# Substitutions in a nanobody directed at a DUF4258 protein

The target was a DUF4258 domain-containing protein from unclassified Ignavibacteria.

Target sequence: MKPIRLSLHAQSYLIKRGFSFAEVESAIRNCEWHLTDQGRYDCRKNFTFEKMWNGVHYSTKQVRPIFVKEENEIVVITVYTYFF

Starting nanobody, numbered sequentially along the chain: QVKLEESGGGLVQAGGSLRLSCAASGSTEEIFIMGWFRQAPGKEREFVADILLENDGKYYADSVKGRFTIYRDNYKNTVYLQMNSLKPEDTAVYYCNALGEEDGRQYWGQGTQVTVSS

This is the structural model for those sequences.
Amino acid sequence: MKPIRLSLHAQSYLIKRGFSFAEVESAIRNCEWHLTDQGRYDCRKNFTFEKMWNGVHYSTKQVRPIFVKEENEIVVITVYTYFF
Amino acid sequence: QVKLEESGGGLVQAGGSLRLSCAASGSTEEIFIMGWFRQAPGKEREFVADILLENDGKYYADSVKGRFTIYRDNYKNTVYLQMNSLKPEDTAVYYCNALGEEDGRQYWGQGTQVTVSS
Repeated sequence: MKPIRLSLHAQSYLIKRGFSFAEVESAIRNCEWHLTDQGRYDCRKNFTFEKMWNGVHYSTKQVRPIFVKEENEIVVITVYTYFF
Repeated sequence: QVKLEESGGGLVQAGGSLRLSCAASGSTEEIFIMGWFRQAPGKEREFVADILLENDGKYYADSVKGRFTIYRDNYKNTVYLQMNSLKPEDTAVYYCNALGEEDGRQYWGQGTQVTVSS
């Protein structure tokens, strides 16, 4: 099982986009991967949220990492989040 | 602020086609991904397709690959979802979504109903 690393770019969005490394790891380890033409993968995982985000209450947060497989690790390039 | 307006939903027979439209207005220069989610009654909202506005990169859920096509009108900040070979399981409210890069903001449309009869 390859270790997962957030790129510096992905780390810069932790607070702004409201995701954690644990959530990213959970998505990558437990959800189906989809490959793009450029060798990047994504996956999506829903988490119970039931909190305020930017002044609005949402029930669910979806965490969508964009990542690559390298020889010895998985590198997360960026992460998108959706609240609904 | 960004507003998203969906249109094009309706009732169609299985095997038929519909085209959904989502027009973005307002501060649209901050948007860099637009796409579609859908929600059937009693189910969680699920991803359908999206498009990166800077390079037209397109992503599809497995359940719609080969049947749905997402594309955009460069001039009007409008994305379209062409839905072919529709099945009853495609019945849902379809929501347009847009993401802004710089501030982690998201925008949802009001939804448009698609109903596929057998």

All structures and binding effects described here were computed, and none was measured.

## Mutant 1: D50Q and N97D

In silico, D50Q with N97D sharply lowered affinity relative to the starting design. The binder's Asp50, in CDR2, had formed salt bridges with target Arg44 and Arg64, while Asn97, in CDR3, lay against target Tyr82. The mutant could not be placed reliably on the target. Losing the charge beside the arginines may have been responsible, as might adding one beside the tyrosine.

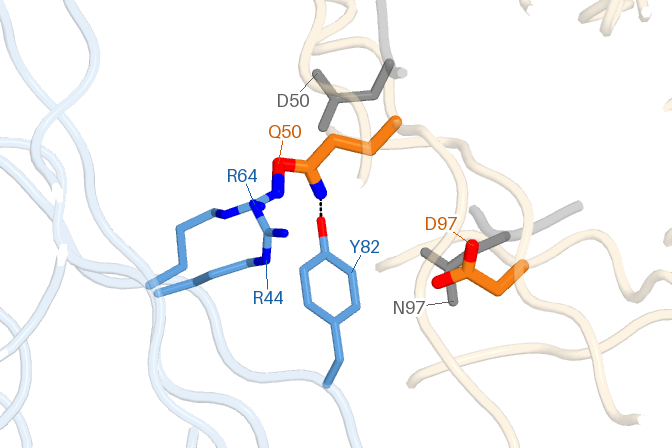
D50Q and N97D near target Arg44, Arg64 and Tyr82, with old side chains in gray, new ones in orange and target residues in blue. In every panel, a dashed line is a polar contact in that particular model; the text goes by what most predictions agree on, which may be fewer bonds.

## Mutant 2: D50Y and E101Q

Bearing D50Y and E101Q, the binder was predicted to bind much less strongly than the starting design. Again no dependable binding mode emerged. CDR3's Glu101 had hydrogen-bonded to target Arg17 through its backbone, which glutamine retains, so I suspect the bulky, uncharged tyrosine replacing Asp50.

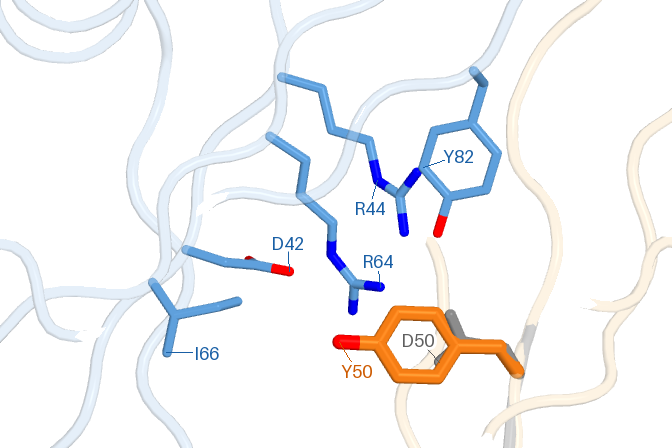
D50Y, laid onto the earlier design's pose, near target Arg44, Arg64 and Tyr82.

## Mutant 3: I33S and L99R

For I33S with L99R, the computed verdict was strongly unfavorable. The binder's Ile33, in CDR1, had rested on target Tyr80, and Leu99, in CDR3, on Tyr80 and Tyr82. With a small polar residue and a long cation replacing this hydrophobic cover, the model found no convincing complex. The starting design remained the best so far.

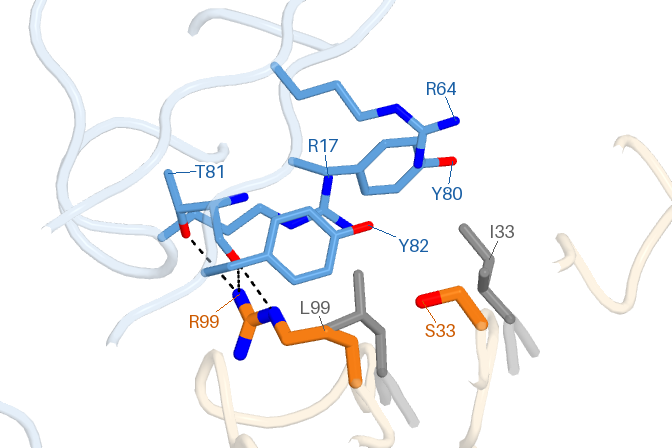
I33S and L99R with target Arg17, Arg64, Tyr80 and Tyr82.

## Mutant 4: G57D and L99H

In the model, G57D with L99H left affinity about unchanged. Gly57, in CDR2, had made no steady contact, whereas aspartate hydrogen-bonded to target Thr36 and the backbone of Gln38. The binder's His99 kept Tyr82 and bonded to the target's Thr81 backbone, but gave up Tyr80. Gains and losses may have cancelled, and the pair was not kept.

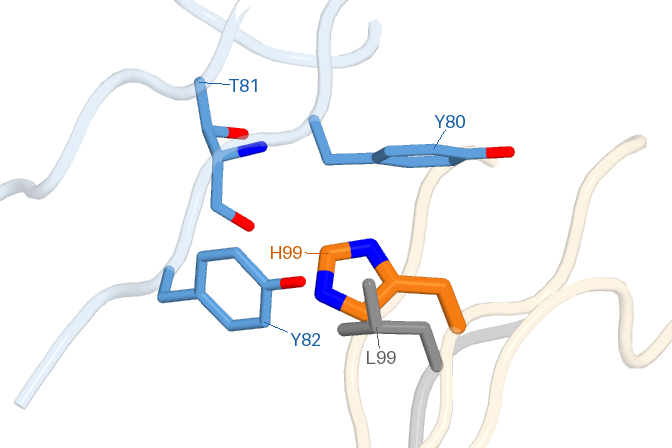
L99H beside target Tyr80, Thr81 and Tyr82.

## Mutant 5: F32D

With F32D, the binder was expected to bind more strongly. In CDR1, Phe32 had leaned on target Tyr80, while aspartate only grazed Tyr80 and Arg17. Elsewhere, the binder's Tyr59 reached target Asp42. A negative charge near Arg17 plausibly helped, though such light contacts explain little. This became the best design so far.

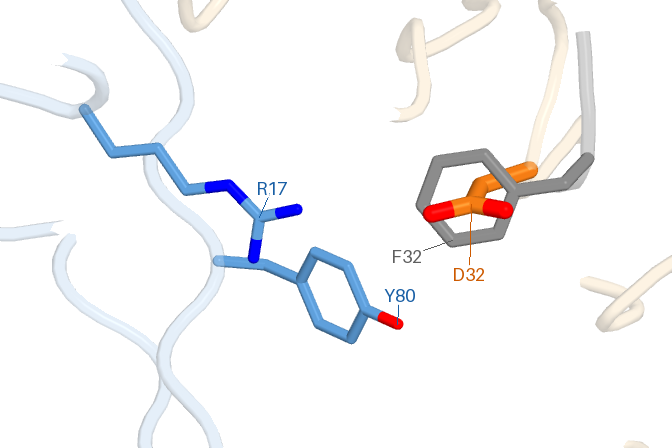
F32D next to target Arg17 and Tyr80.

## Mutant 6: D50P and Y59W

The prediction for D50P with Y59W was heavily unfavorable against the F32D design. Proline still touched target Arg64, but lost Asp50's salt bridges and its hydrogen bond to target Tyr82. Nearby in CDR2, tryptophan kept Tyr59's contacts with target Thr36 and Asp42, exchanging Arg64 for Ile66. The missing carboxylate seemed the likelier cause, although proline could also have strained the backbone.

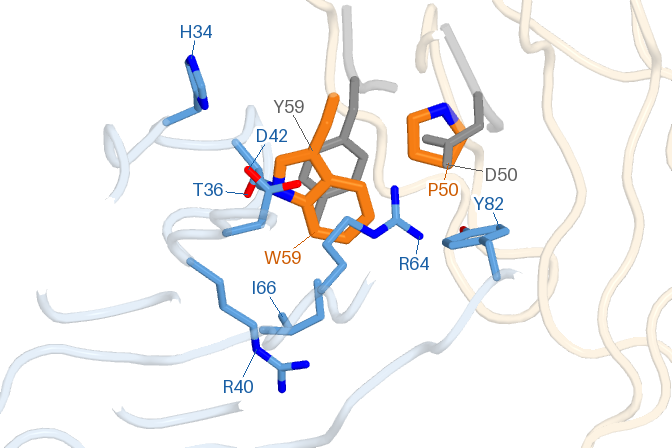
D50P and Y59W among target Thr36, Asp42, Arg64, Ile66 and Tyr82.

## Mutant 7: Y59D

In silico, Y59D made little difference to affinity. The binder's tyrosine had lain across target Thr36, Asp42 and Arg64. Aspartate instead formed salt bridges with Arg44 and Arg64, but sat close to the like charge of Asp42. Repulsion and lost packing probably offset the attraction, and F32D remained the only substitution carried forward.

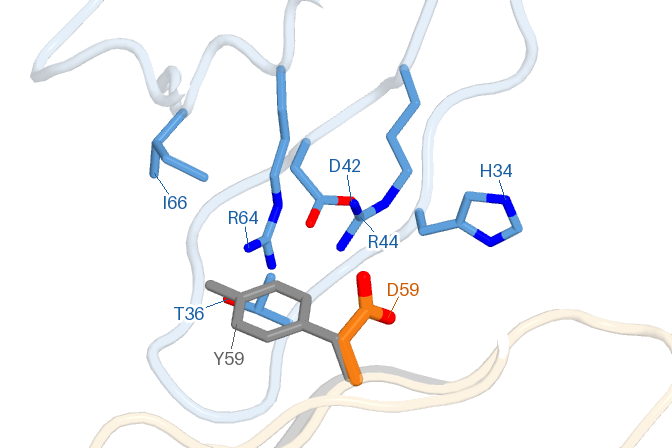
Y59D with target Thr36, Asp42, Arg44 and Arg64.

## Mutant 8: G57D and L99H

Bearing G57D and L99H, this time on top of F32D, the binder was predicted to bind far more strongly. Its Asp57 again hydrogen-bonded to target Thr36 and lay against Gln38, where glycine had offered nothing steady. His99 now preserved leucine's contacts with both target Tyr80 and Tyr82 while adding the bond to the Thr81 backbone.

CDR3 also rearranged its backbone hydrogen bonds: Gly100 replaced Glu101 at target Arg17, and Glu102 replaced Gly104 at target Lys16. Since the same pair had been neutral with Phe32, its benefit apparently depended on Asp32, perhaps through the way the loops settled. Both substitutions joined the best design so far.

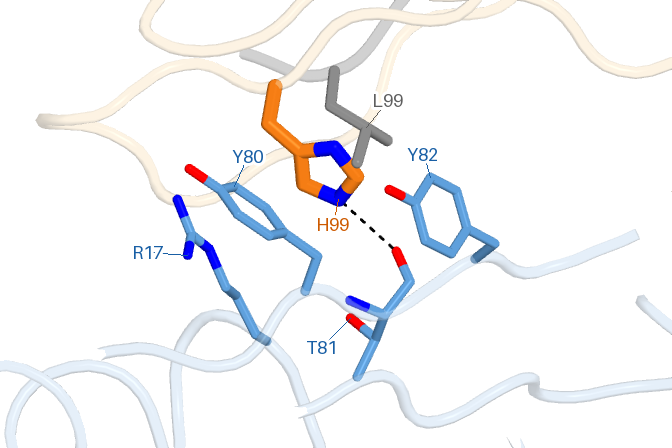
L99H with target Arg17, Tyr80, Thr81 and Tyr82.

## Mutant 9: R105K and Q106L

The computed effect of R105K with Q106L, both in CDR3, was neutral. Arg105 had only brushed target Asn54, and lysine found no steady partner. Leucine kept Gln106's packing against target Tyr82 and Phe83 but lost its hydrogen bond to the Phe83 backbone. New framework contacts, including the binder's Glu44 with target Thr60 and Phe84, may have compensated. Neither substitution was retained.

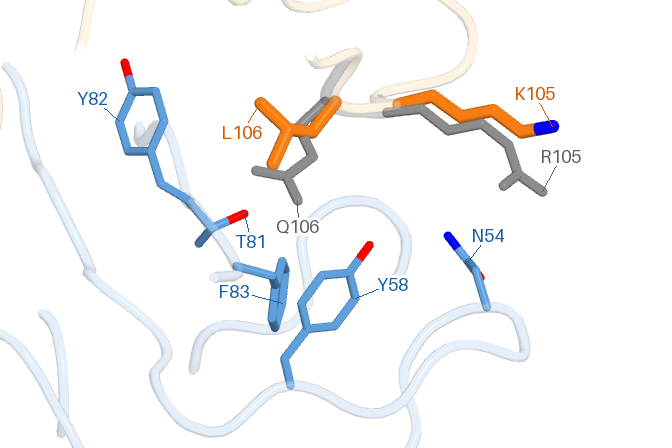
R105K and Q106L near target Asn54, Tyr82 and Phe83.

## Mutant 10: I33K and D50E

In the model, I33K with D50E greatly reduced affinity compared with mutant 8. Lysine still lay against target Tyr80. Glutamate kept the salt bridge to target Arg64 and bonded to Tyr82, but lost Arg44. The whole binder shifted, and its Asp32 lost the salt bridge to target Arg17 and the hydrogen bond to Tyr80 that it made in mutant 8. Either the longer acid or the new cation beside Asp32 could have displaced it.

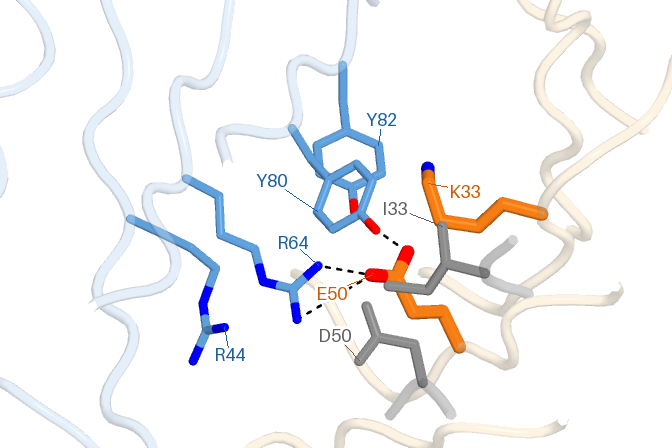
I33K and D50E with target Arg44, Arg64, Tyr80 and Tyr82.

## Mutant 11: L52F and Y59M

With L52F and Y59M in CDR2, the binder was expected to bind more tightly. Phenylalanine presented a broader surface to the same target residues as leucine, Ile66 and Tyr80. Methionine gave up tyrosine's contact with Ile66 and stretched along target His34, Leu35, Thr36 and Asp42.

The binder's Asp57 gained hydrogen bonds to the backbone of target Asp37 and Gln38, and framework Phe47 reached target Arg64, although Asp50 lost its salt bridge to Arg44. A closer fit of CDR2 seemed the likely reason, with neither substitution separately accountable. This became the best design so far.

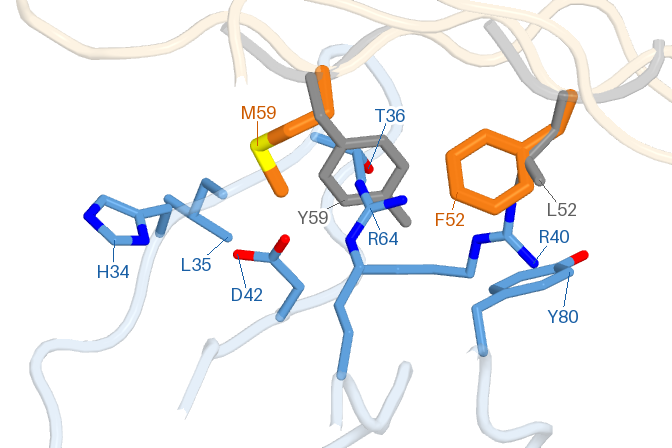
L52F and Y59M with target His34, Leu35, Thr36, Asp42 and Tyr80.

## Mutant 12: D32I and D103P

For D32I with D103P, the prediction was unfavorable against mutant 11. Isoleucine still touched target Tyr80 but could reproduce neither Asp32's hydrogen bond to it nor the salt bridge with target Arg17. In CDR3, Asp103 had scarcely reached target Lys16, and proline settled against Tyr13 and Phe19 instead. That new packing apparently did not repay the lost polar interactions.

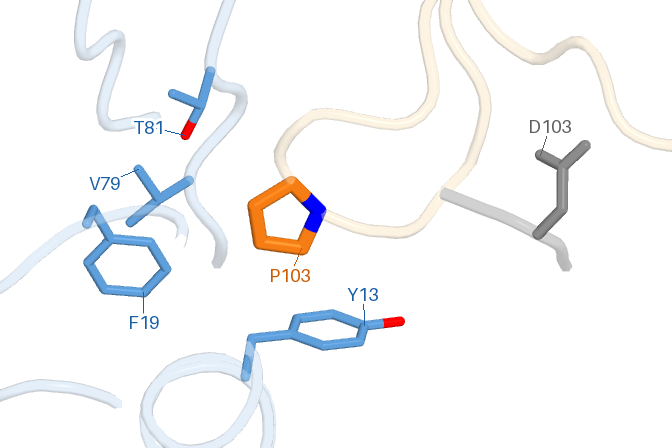
D103P near target Tyr13 and Phe19, with the old binder laid onto the new pose.

## Mutant 13: G104E

In silico, G104E lowered affinity. This CDR3 glycine had skimmed the target helix at Tyr13, Lys16 and Arg17. Glutamate lay against Lys16 without forming a salt bridge, and the binder's Glu102 lost its backbone hydrogen bond to that lysine. Adding a side chain may have disturbed the loop's shape.

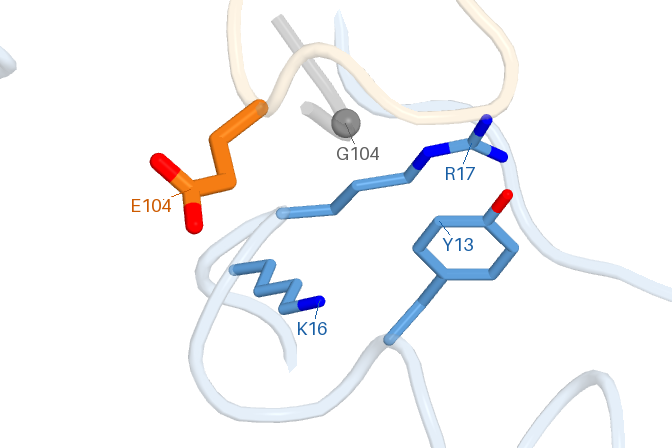
G104E beside target Tyr13, Lys16 and Arg17.

## Mutant 14: G104Q

Bearing G104Q, the binder was predicted to bind much less strongly. Glutamine made only glancing contact with target Arg17, and the backbone bonds from binder Gly100 to Arg17 and Glu102 to Lys16 both disappeared. This again suggested that the loop needed glycine's small size or flexibility. Glutamate's charge may have softened the penalty beside these basic residues.

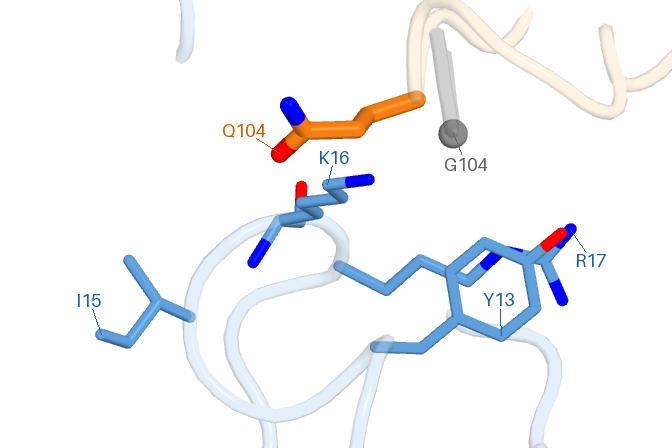
G104Q beside target Tyr13, Lys16 and Arg17.

## Mutant 15: F52D and H99W

The computed verdict on F52D with H99W was strongly unfavorable. Aspartate lost the binder's hydrophobic contact with target Ile66 and Tyr80 and found no substitute. Tryptophan kept histidine's contacts with target Tyr80, Thr81 and Tyr82 and reached Arg17, but the binder's Gly100 no longer bonded to that arginine. Both a vacated hydrophobic patch and crowding in CDR3 were plausible causes.

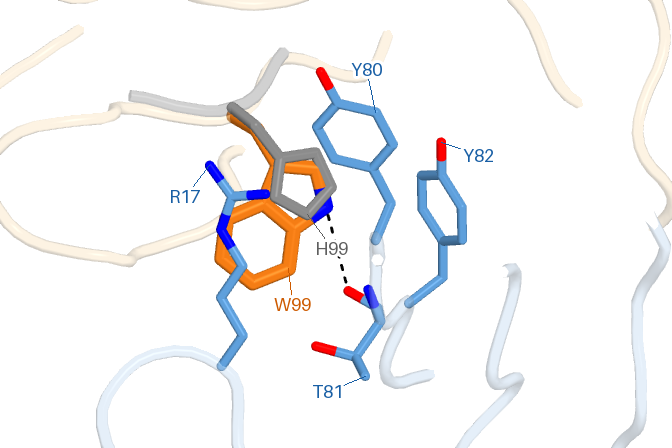
H99W with target Arg17, Tyr80, Thr81 and Tyr82.

## Mutant 16: F52A and D57E

In the model, F52A with D57E weakened binding. Alanine lost target Ile66 and hardly reached Tyr80. Glutamate preserved Asp57's hydrogen bond to target Thr36 and salt bridge to Arg40, but not its bonds to the Asp37 and Gln38 backbone. One side chain was probably too short for its site, the other perhaps too long.

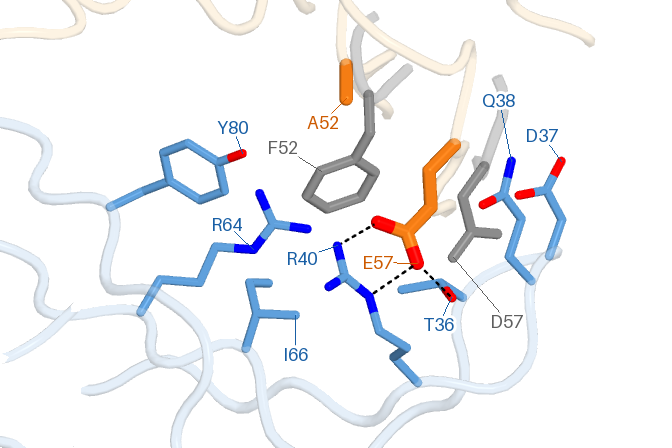
F52A and D57E with target Thr36, Asp37, Gln38, Arg40, Ile66 and Tyr80.

## Mutant 17: I33M

With I33M, the binder was expected to bind less strongly. Methionine extended isoleucine's contact with target Tyr80 to Tyr82. However, the binder's Asp32 lost its hydrogen bond to Tyr80, and framework Trp108 lost contact with target Phe84. The compact, branched isoleucine seemed to seat the binder better.

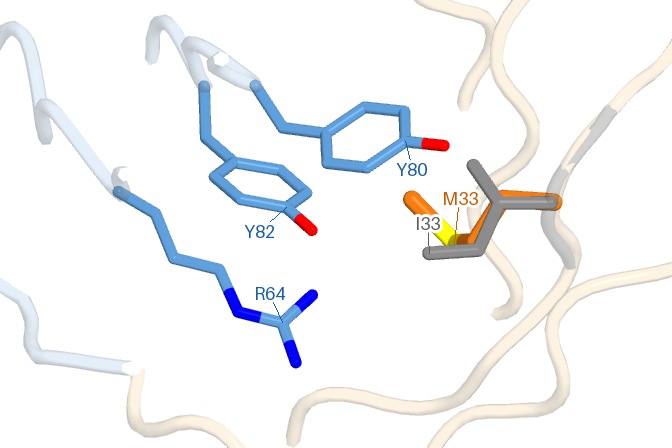
I33M near target Arg64, Tyr80 and Tyr82.

## Mutant 18: D32R and I33M

The prediction for D32R with I33M was unfavorable. The binder's Arg32 lost aspartate's salt bridge to target Arg17 and only grazed Tyr80, while Met33 again spanned Tyr80 and Tyr82. Because I33M was unfavorable alone, the cost of reversing the charge remained uncertain.

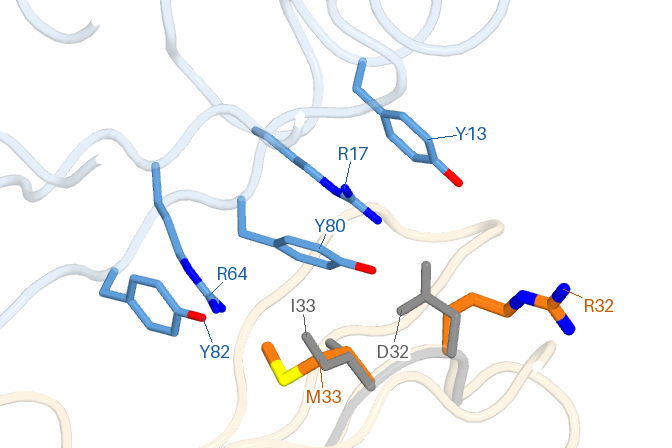
D32R and I33M with target Arg17, Tyr80 and Tyr82.

## Mutant 19: D103Y and G104L

In silico, D103Y with G104L lowered affinity substantially. Tyrosine found no steady partner where aspartate had brushed target Lys16. Leucine pressed against target Lys16, Arg17 and Trp53, yet the binder's Glu102 lost its backbone bond to Lys16, as with every replacement of Gly104. Neither substitution was kept.

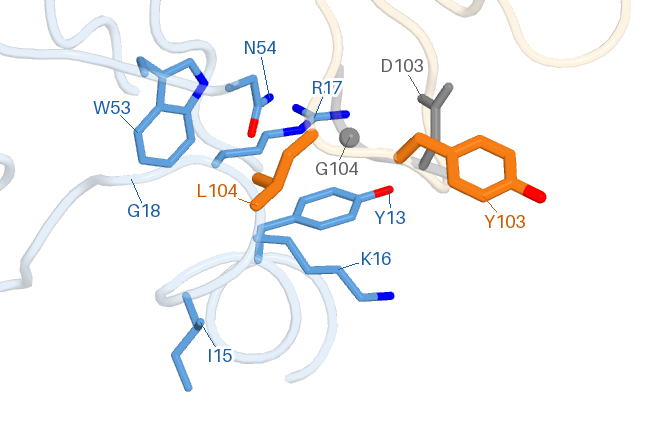
D103Y and G104L near target Lys16, Arg17 and Trp53.

## The final design and what the target favors

The best design overall was mutant 11, carrying F32D, L52F, G57D, Y59M and L99H. Its interface was modelled with confidence, and its predicted binding was far stronger than that of the starting design.

Final sequence: QVKLEESGGGLVQAGGSLRLSCAASGSTEEIDIMGWFRQAPGKEREFVADIFLENDDKMYADSVKGRFTIYRDNYKNTVYLQMNSLKPEDTAVYYCNAHGEEDGRQYWGQGTQVTVSS

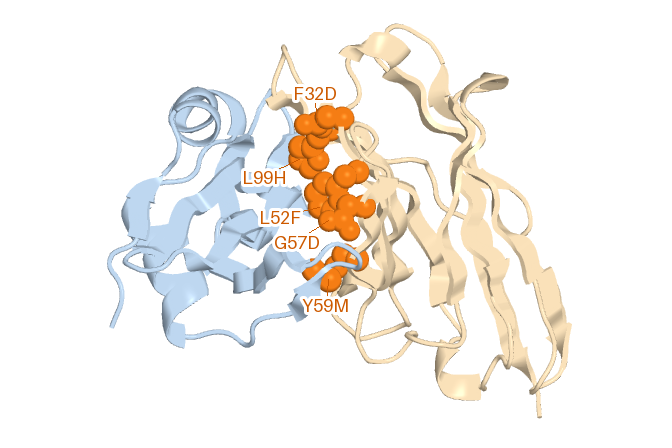
The final complex, with the target in pale blue, the binder in pale orange and side chains differing from the start as orange spheres.

The predictions favored covering the target's aromatic strand, from Tyr80 to Phe84, with well-fitted side chains. On the binder, that meant a branched hydrophobe at 33, a large one at 52 and histidine at 99, which combined packing with a bond to the target backbone. Gln106 and framework Phe37, Arg45 and Trp108 completed this surface.

Around it, the predictions favored short acids facing the target's arginines: binder Asp32 at Arg17, Asp50 at Arg64 and Asp57 at Arg40, the last also bonding to Thr36 and the following loop. Position 59 was more permissive, with flexible methionine in the best combination. Along the target helix, CDR3 bound through its backbone, apparently helped by glycine at 104.

The changes to avoid were any added side chain at 104, methionine at 33 and probably a small or charged residue at 52. Every mutant replacing Asp50 also fared far worse in the predictions, although each carried a second substitution. Extra contacts often failed to improve predicted binding when existing hydrogen bonds were lost, and a pair that was neutral in one background proved strongly favorable in another.